# Reshaping a minibinder for a CHY-type domain

The target is a CHY-type domain-containing protein from Saccharomycetales.

Target sequence: MPLVLGPVVDNETRCVHYHSSLDVIAIKFKCCGRFYPCYKCHEECETHPVEKWPKAELATAQIILCGCCKSLLTFLEYSGHGDRCMSCGANFNPGCSNHYDIYFDVEKKKERITDEI

Starting binder: QHINMSYSEYDVKYKEFRRLMREIRRLKRLAKGGDPRILRRIRRLKRMARRLKRILNIWVDQQNAQ

Structure prediction before any mutation:
């Protein structure tokens, strides 16, 4: 099991920034090879910018740690199993997909236009 | 309603929406004098912007439902 850095608050990789019952993953950062629960943890602990995982590596690099069972997953295994861990069945936070473009070279999720015309 | 559009086509239409909004804001400043020709142009640009907003938001809803 890799060491998870940053202001972690429990044994399932929840941090001071994201600690709902569903916030149970840590992410290996391409730039340094270290695991943090979220990008805010990385930003607080490191002086270098986040480097995204290239698209070609998303099927093969083991970059998601499930904090519940301690299994390592590729991005495709993590994102492709209905917001649940394929190893232990734990529920993941579906809202994490709003931040995928911070960590991974994927299309940014588009949001509705709310401008009043 | 179903919108058949790629991500690149979305980006083009989104940029056009933003352009229309900037032009509407510019013309509103000029319209402080009450010029009816400027007011008519504002109304036309608003219609175009509303149409784009509707199309873009339907597409976003389609993507988020997948």
């Amino acid at each position: 099991m890799p060491l998870v850095l940053g202001p972690v608050v429990d044994n399932e990789t929840r941090c001071v920034h994201y600690h709902s019952s569903l916030d149970v993953i840590a992410i290996k950062f391409k730039c340094c090879g270290r695991f943090y629960p979220c990008y805010k943890c990385h930003e607080e602990c490191e002086t270098h910018p986040v480097e995204k995982w290239p698209k070609a590596e998303l099927a093969t690099a083991q970059i998601i740690l499930c904090g519940c069972c301690k299994s390592l997953l590729t991005f495709l295994e993590y994102s492709g199993h209905g917001d649940r861990c394929m190893s232990c069945g734990a529920n993941f936070n579906p809202g994490c997909s709003n931040h995928y473009d911070i960590y991974f070279d994927v299309e940014k999720k588009k949001e509705r236009i709310t401008d009043e015309i | 309603q179903h919108i058949n559009m790629s991500y690149s086509e979305y980006d083009v239409k989104y940029k056009e929406f933003r352009r229309l909004m900037r032009e509407i804001r510019r013309l509103k400043r000029l319209a402080k004098g009450g010029d009816p020709r400027i007011l008519r142009r504002i109304r036309r640009l608003k219609r175009m912007a509303r149409r784009l907003k509707r199309i873009l938001n339907i597409w976003v809803d389609q993507q988020n439902a997948q």

Nothing here is measured in a lab: every structure and every outcome is a computer prediction.

## 1. In the model, do Asn57→Gly and Val60→Ala tighten or loosen the complex?

They loosen it, so the starting design remains the reference. On the binder's second helix, Asn57 hydrogen-bonds to the backbone of the target's Ile113, and Val60 lies against the target's Lys110, Glu111 and Arg112. The smaller side chains probably give up that grip, though the mutant cannot be placed reliably.

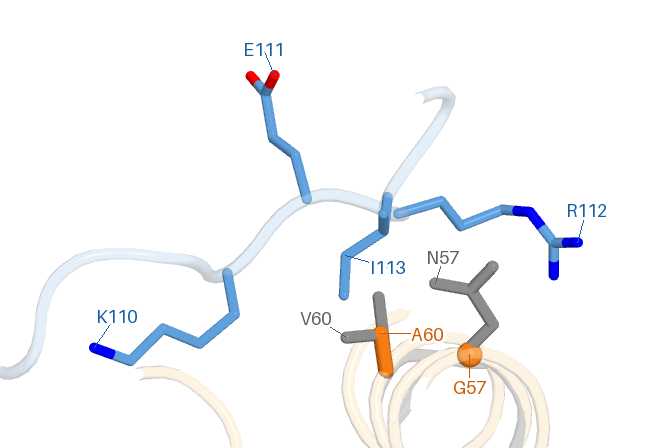
Asn57→Gly and Val60→Ala near the target's Lys110 to Ile113, with old side chains gray, new ones orange and target residues blue. Here and below, any dashes link polar atoms that lie close in one sampled model; only those that persist from model to model count as bonds in the text.

## 2. Are Asn57→Ile and Asp61→Glu predicted to damage binding?

They are; binding suffers. Isoleucine cannot make Asn57's side-chain hydrogen bond, and the longer glutamate may misalign the salt bridge between Asp61 and the target's Arg112. With the pose uncertain, both explanations are tentative.

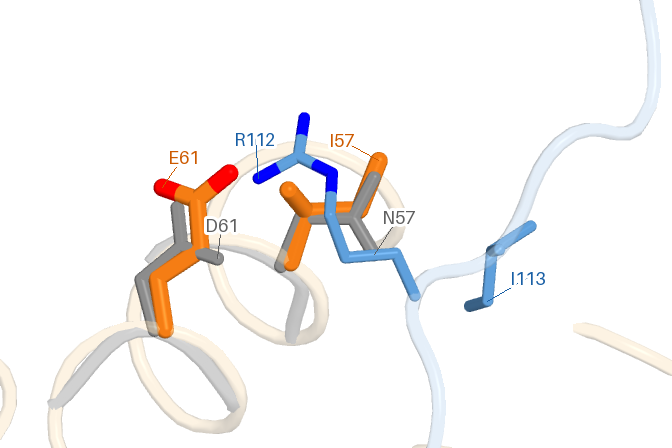
Asn57→Ile and Asp61→Glu beside the target's Arg112 and Ile113.

## 3. Is the mutant with Tyr10→Trp, Val60→Leu and Asn64→Asp a weaker or stronger partner?

Stronger, the model suggests, and it becomes the reference. Trp10, on the first helix, still meets the target's Lys110, and Leu60 keeps valine's three partners. In the binder's tail, Asn64 only grazed the target, whereas Asp64 packs and hydrogen-bonds with the target's Tyr18.

The pose also shifts, bringing the binder's Ala65 onto the target's Asn93 and Gly95. A better-anchored tail may explain the gain, but no replacement is tested alone.

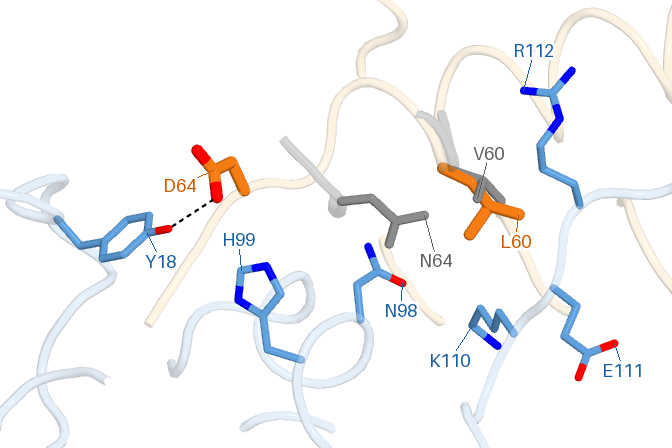
Val60→Leu and Asn64→Asp with the target's Tyr18, Asn98, His99 and Lys110 to Arg112.

## 4. In which direction do Met21→Glu and Asp61→Glu push predicted binding?

Downward. On the first helix, Met21 rests against the target's Ile117, while Glu21 puts a negative charge near the target's Asp115, which probably repels it. Glu61 hardly reaches the target's Arg112, so that salt bridge goes, as does the one from the binder's Asp11 to Lys110.

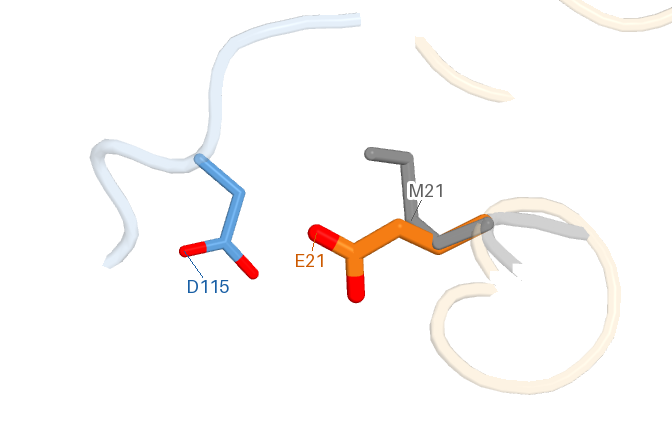
Met21→Glu next to the target's Asp115.

## 5. Do Gln63→Arg and Ala65→Gly hurt binding in the model?

No, they help, and both enter the reference. Gln63 only brushed the target's Asn98. Arg63 lies along the target's Pro94 and Gly95, and its backbone hydrogen-bonds to Asn98. Gly65 loses alanine's packing but keeps a backbone bond to the target's His99, while Asp64 gains one to the target's Asn93. Glycine's flexibility may let the tail settle closer.

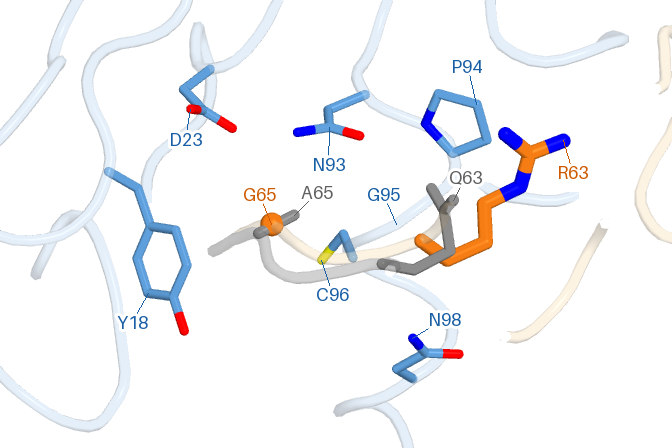
Gln63→Arg and Ala65→Gly near the target's Asn93 to Cys96 and Asn98.

## 6. What verdict does the model give Arg63→Glu, Asp64→Asn and Gly65→Ala?

Very unfavourable; predicted binding drops sharply. The pose shifts, and all three tail positions lose their hold, including the bonds to the target's Tyr18, Asn93, Asn98 and His99. The binder's unchanged Gln66 also loses contact with the target's Thr13, Tyr18 and Asp23, suggesting that the tail docks as a unit.

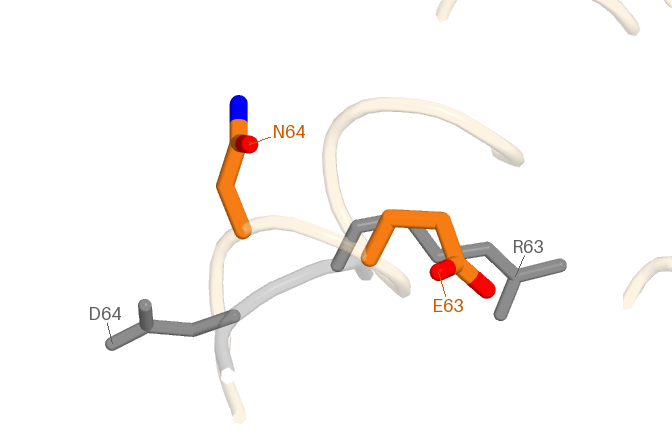
Arg63→Glu and Asp64→Asn, with no target residue close enough to draw.

## 7. Do Phe17→Leu, Trp59→Gly and Gln66→Leu tighten or loosen the modelled complex?

They loosen it greatly, leaving no dependable pose. In the reference, Phe17 covers the target's Ile113, Asp115 and Ile117, and Trp59 lies against its Lys110. Gln66 hydrogen-bonds to the backbone of the target's Thr13, Val24, Ile25 and Pro37, which a leucine side chain cannot do. Losing either ring or that amide could be responsible.

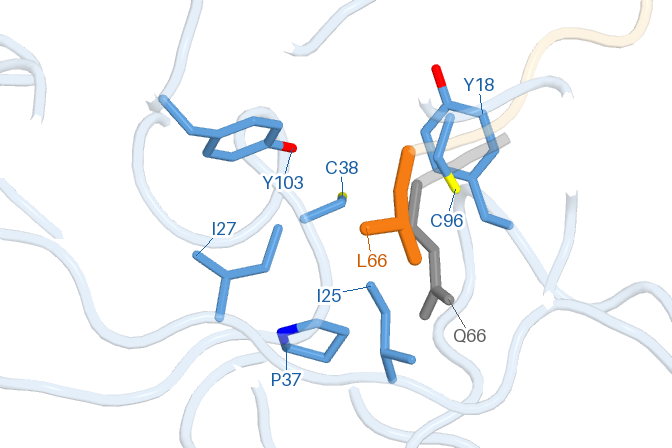
Gln66→Leu among the target's Tyr18, Ile25, Pro37, Cys38 and Tyr103.

## 8. Do Tyr7→Phe, Asp11→Asn and Asn57→Glu damage predicted binding?

They do, severely, and the model finds no convincing pose. Tyr7, which touches the target's Ser97, Tyr100 and Lys110, loses its hydroxyl. Asn11 lacks the charge for Asp11's salt bridge to Lys110. Glu57 cannot donate a side-chain hydrogen bond to the target's Ile113 backbone. Their separate shares are unknown.

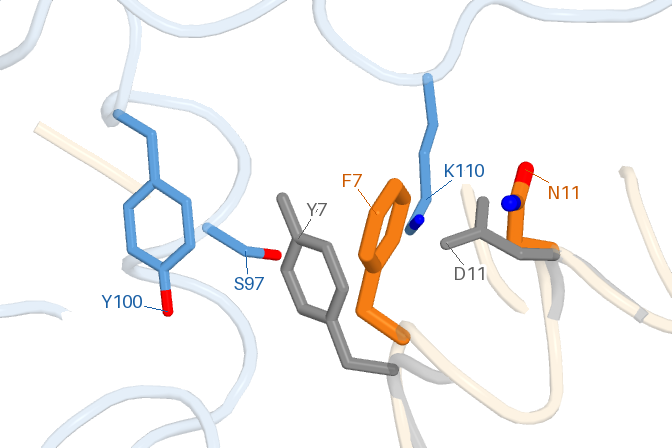
Tyr7→Phe and Asp11→Asn near the target's Ser97, Tyr100 and Lys110.

## 9. Do Tyr7→Trp, Arg50→Lys and Leu60→His make a weaker or stronger partner?

Weaker, by prediction. Trp7 leaves tyrosine's partners for the target's Asp83 and Pro94, and His60 trades the target's Lys110 for Arg112. Lys50 packs against the target's Ile117 as arginine did. Two residues thus abandon Lys110, a plausible source of the decline.

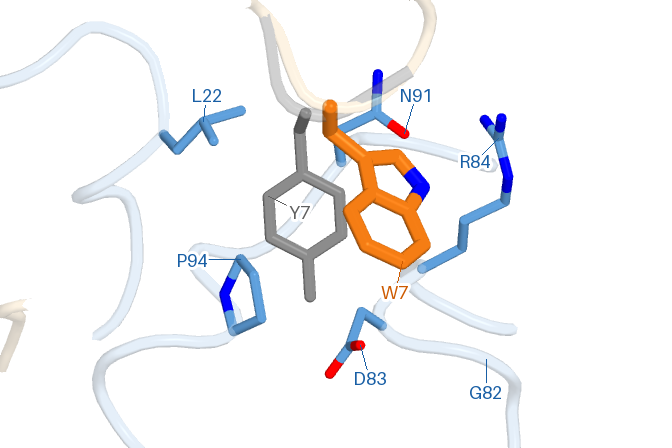
Tyr7→Trp near the target's Leu22, Asp83 and Pro94.

## 10. Which way do Tyr7→Asp and Arg37→Lys move binding in the model?

Upward, and this mutant takes over as the reference. Asp7 gives up tyrosine's contacts with the target's Ser97 and Tyr100 but forms a salt bridge to Lys110, already paired with the binder's Asp11. Neither residue at position 37 holds the target steadily, so the added charge pair is the likelier cause, though it is not isolated.

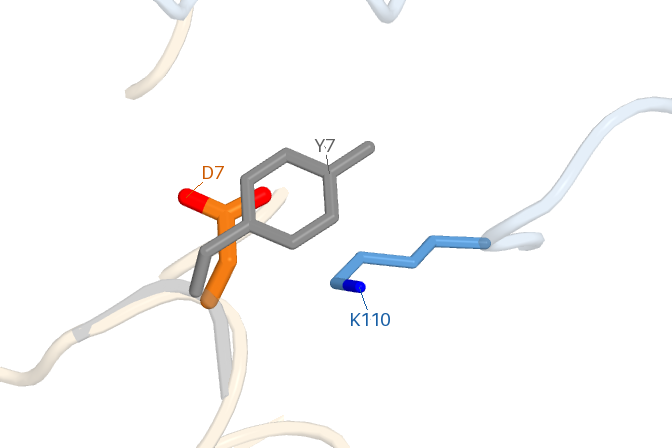
Tyr7→Asp beside the target's Lys110.

## 11. Are Leu56→Gly and Arg63→Glu expected to hurt binding?

Yes, they hurt it. Gly56 loses leucine's contact with the target's Ile113, and glycine also tends to destabilize helices. Glu63 keeps the backbone bond to the target's Asn98 and finds one to Gly95, but drops arginine's hydrogen bonds to the target's Pro94 and Ser97. Either loss could matter.

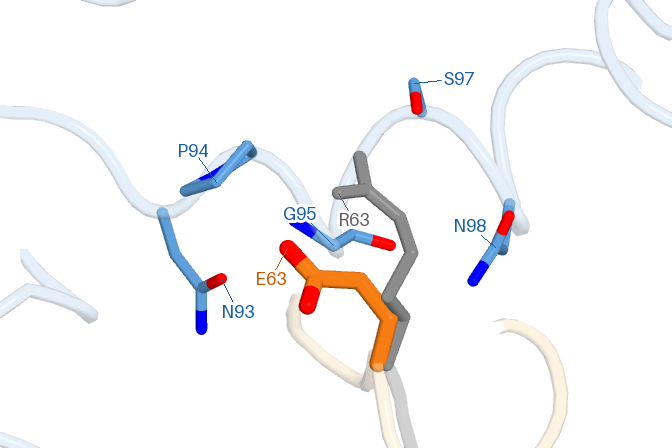
Arg63→Glu near the target's Pro94, Gly95, Ser97 and Asn98.

## 12. What is the computed verdict on Trp10→Tyr and Gly65→Ala?

Strongly unfavourable; binding falls a long way. Tyr10 still touches the target's Lys110, although the binder's Asp7 stops packing there. Ala65 loses the bond to the target's His99, and Arg63 loses those to Pro94 and Ser97. Both restored residues were in the starting design, so their effect probably depends on the replacements now around them.

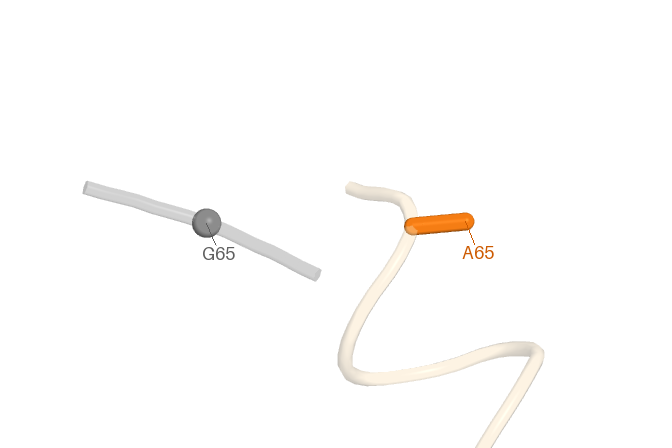
Gly65→Ala, with no target residue near enough to show.

## 13. In the model, do Tyr14→Phe and Leu60→Ala tighten or loosen the complex?

They loosen it considerably. Phe14 meets the target's Ile113 just as tyrosine did. Ala60 only skims the target, where leucine fitted against Lys110 and Glu111. The lost bulk is the visible explanation, though the missing hydroxyl at position 14 may contribute.

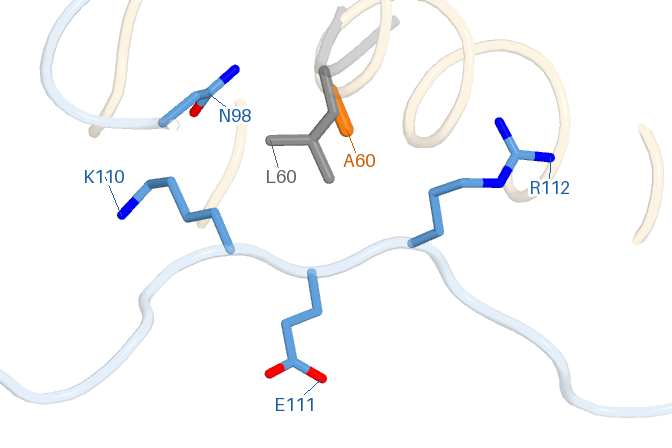
Leu60→Ala near the target's Asn98 and Lys110 to Arg112.

## 14. Do Gly65→Ala and Gln66→Pro damage modelled binding?

They do; it suffers badly. Ala65 stays on the target this time, against Asn93, Gly95 and Cys96. Pro66 still packs on the target's Tyr18, Asp23 and Cys38, but loses glutamine's network of hydrogen bonds, and Arg63 and Asp64 shed bonds too. Packing alone seems a poor substitute for these polar contacts.

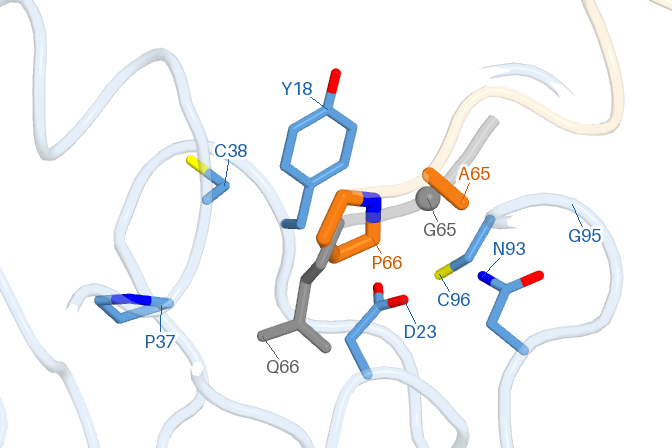
Gly65→Ala and Gln66→Pro among the target's Tyr18, Asp23, Cys38, Asn93 and Cys96.

## 15. Is the mutant with Ala49→Phe and Leu60→Asn a weaker or stronger partner?

Much weaker, the prediction says. Phe49 adds the target's Glu116 to alanine's contact with Ile117, but the binder's Phe17 and Met21 lose Ile117, perhaps crowded out by the ring. Asn60 swaps leucine's packing for hydrogen bonds to the target's Asn98 and Glu111. The new contacts apparently fail to repay the old.

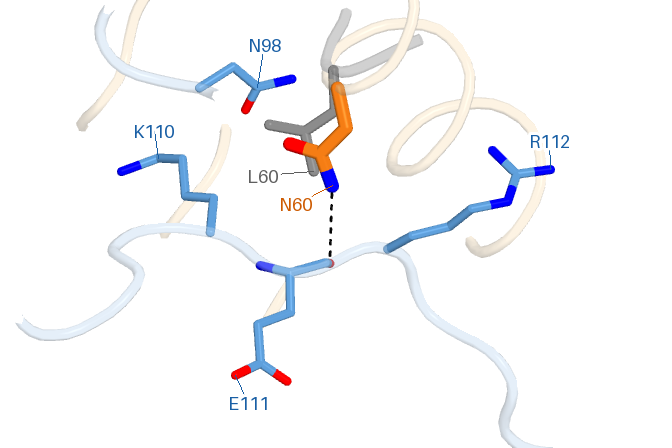
Leu60→Asn beside the target's Asn98 and Lys110 to Arg112.

## 16. In which direction do Trp10→Tyr, Leu60→Val and Gly65→Ala push computed binding?

Steeply downward. Tyr10 keeps the target's Lys110, while Val60 trades it for Arg112. Ala65 comes off the target, and Arg63 exchanges its bonds to Pro94 and Ser97 for one to the Lys110 backbone. Mutant 12 fares very poorly without the valine, so this result says little about position 60.

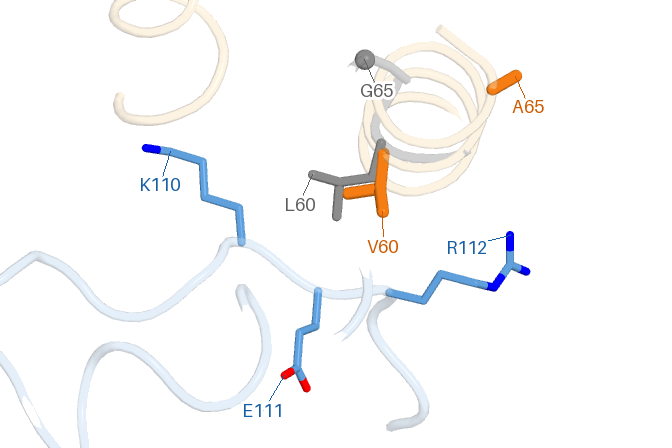
Leu60→Val and Gly65→Ala, with the target's Lys110, Glu111 and Arg112.

## 17. Do Phe17→Gly and Asp61→Thr hurt predicted binding?

Yes, a great deal. Gly17 retains only a faint touch on the target's Ile117, and uncharged Thr61 loses the salt bridge to Arg112. The binder's Tyr14 and Arg18 pick up Ile117 while Lys46 and Ala49 lose it, suggesting that this end of the target slips without the phenylalanine ring.

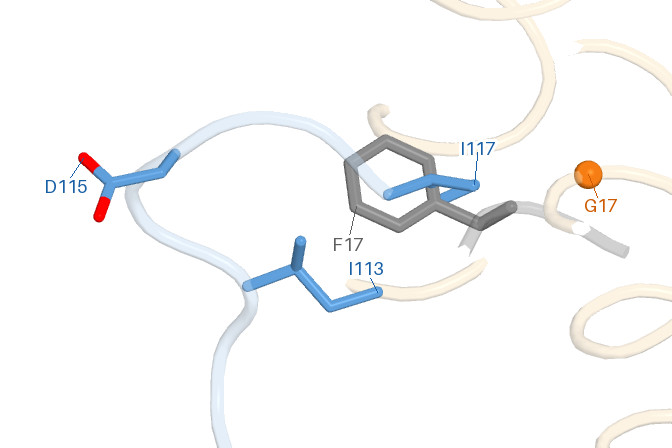
Phe17→Gly facing the target's Ile113, Asp115 and Ile117.

## The resulting design

The best design is mutant 10, which carries Tyr7→Asp, Tyr10→Trp, Arg37→Lys, Val60→Leu, Gln63→Arg, Asn64→Asp and Ala65→Gly. It is predicted to bind far better than the starting design, with a confidently modelled interface.

Final sequence: QHINMSDSEWDVKYKEFRRLMREIRRLKRLAKGGDPKILRRIRRLKRMARRLKRILNIWLDQRDGQ

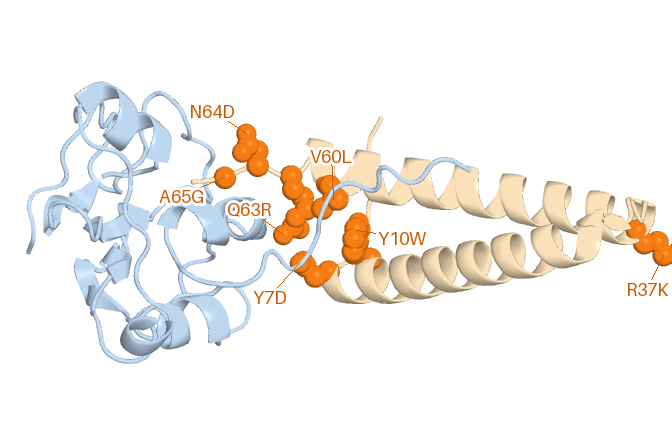
The final complex, with the target pale blue, the binder pale orange and side chains that differ from the start shown as orange spheres.

## What this target wants

Every mutant combines replacements, so single-position preferences are inferences. Along the target's terminal stretch, the predictions favor matched charges and nonpolar cover. Its Lys110 takes acids at binder positions 7 and 11, with packing from Trp10, Trp59 and Leu60, and its Arg112 pairs with the short Asp61. The target's Ile113 and Ile117 lie against the binder's Tyr14, Phe17, Met21, Leu56 and a small Ala49, while Asn57 bonds to the Ile113 backbone.

In the binder's tail, the predictions favor a hydrogen-bonding unit: a long Arg63 reaching the target's Pro94 and Ser97, Asp64 at its Tyr18, a flexible Gly65 at its His99, and an amide at Gln66 to engage the target's backbone.

They argue against shrinking binder residues 17, 56 or 60, making 60 polar, enlarging 49, or placing an acid at 21 near the target's Asp115. Replacing Asn57, Asp61 or Gln66, putting glutamate at 63, or restoring alanine at 65 always accompanies weaker predicted binding.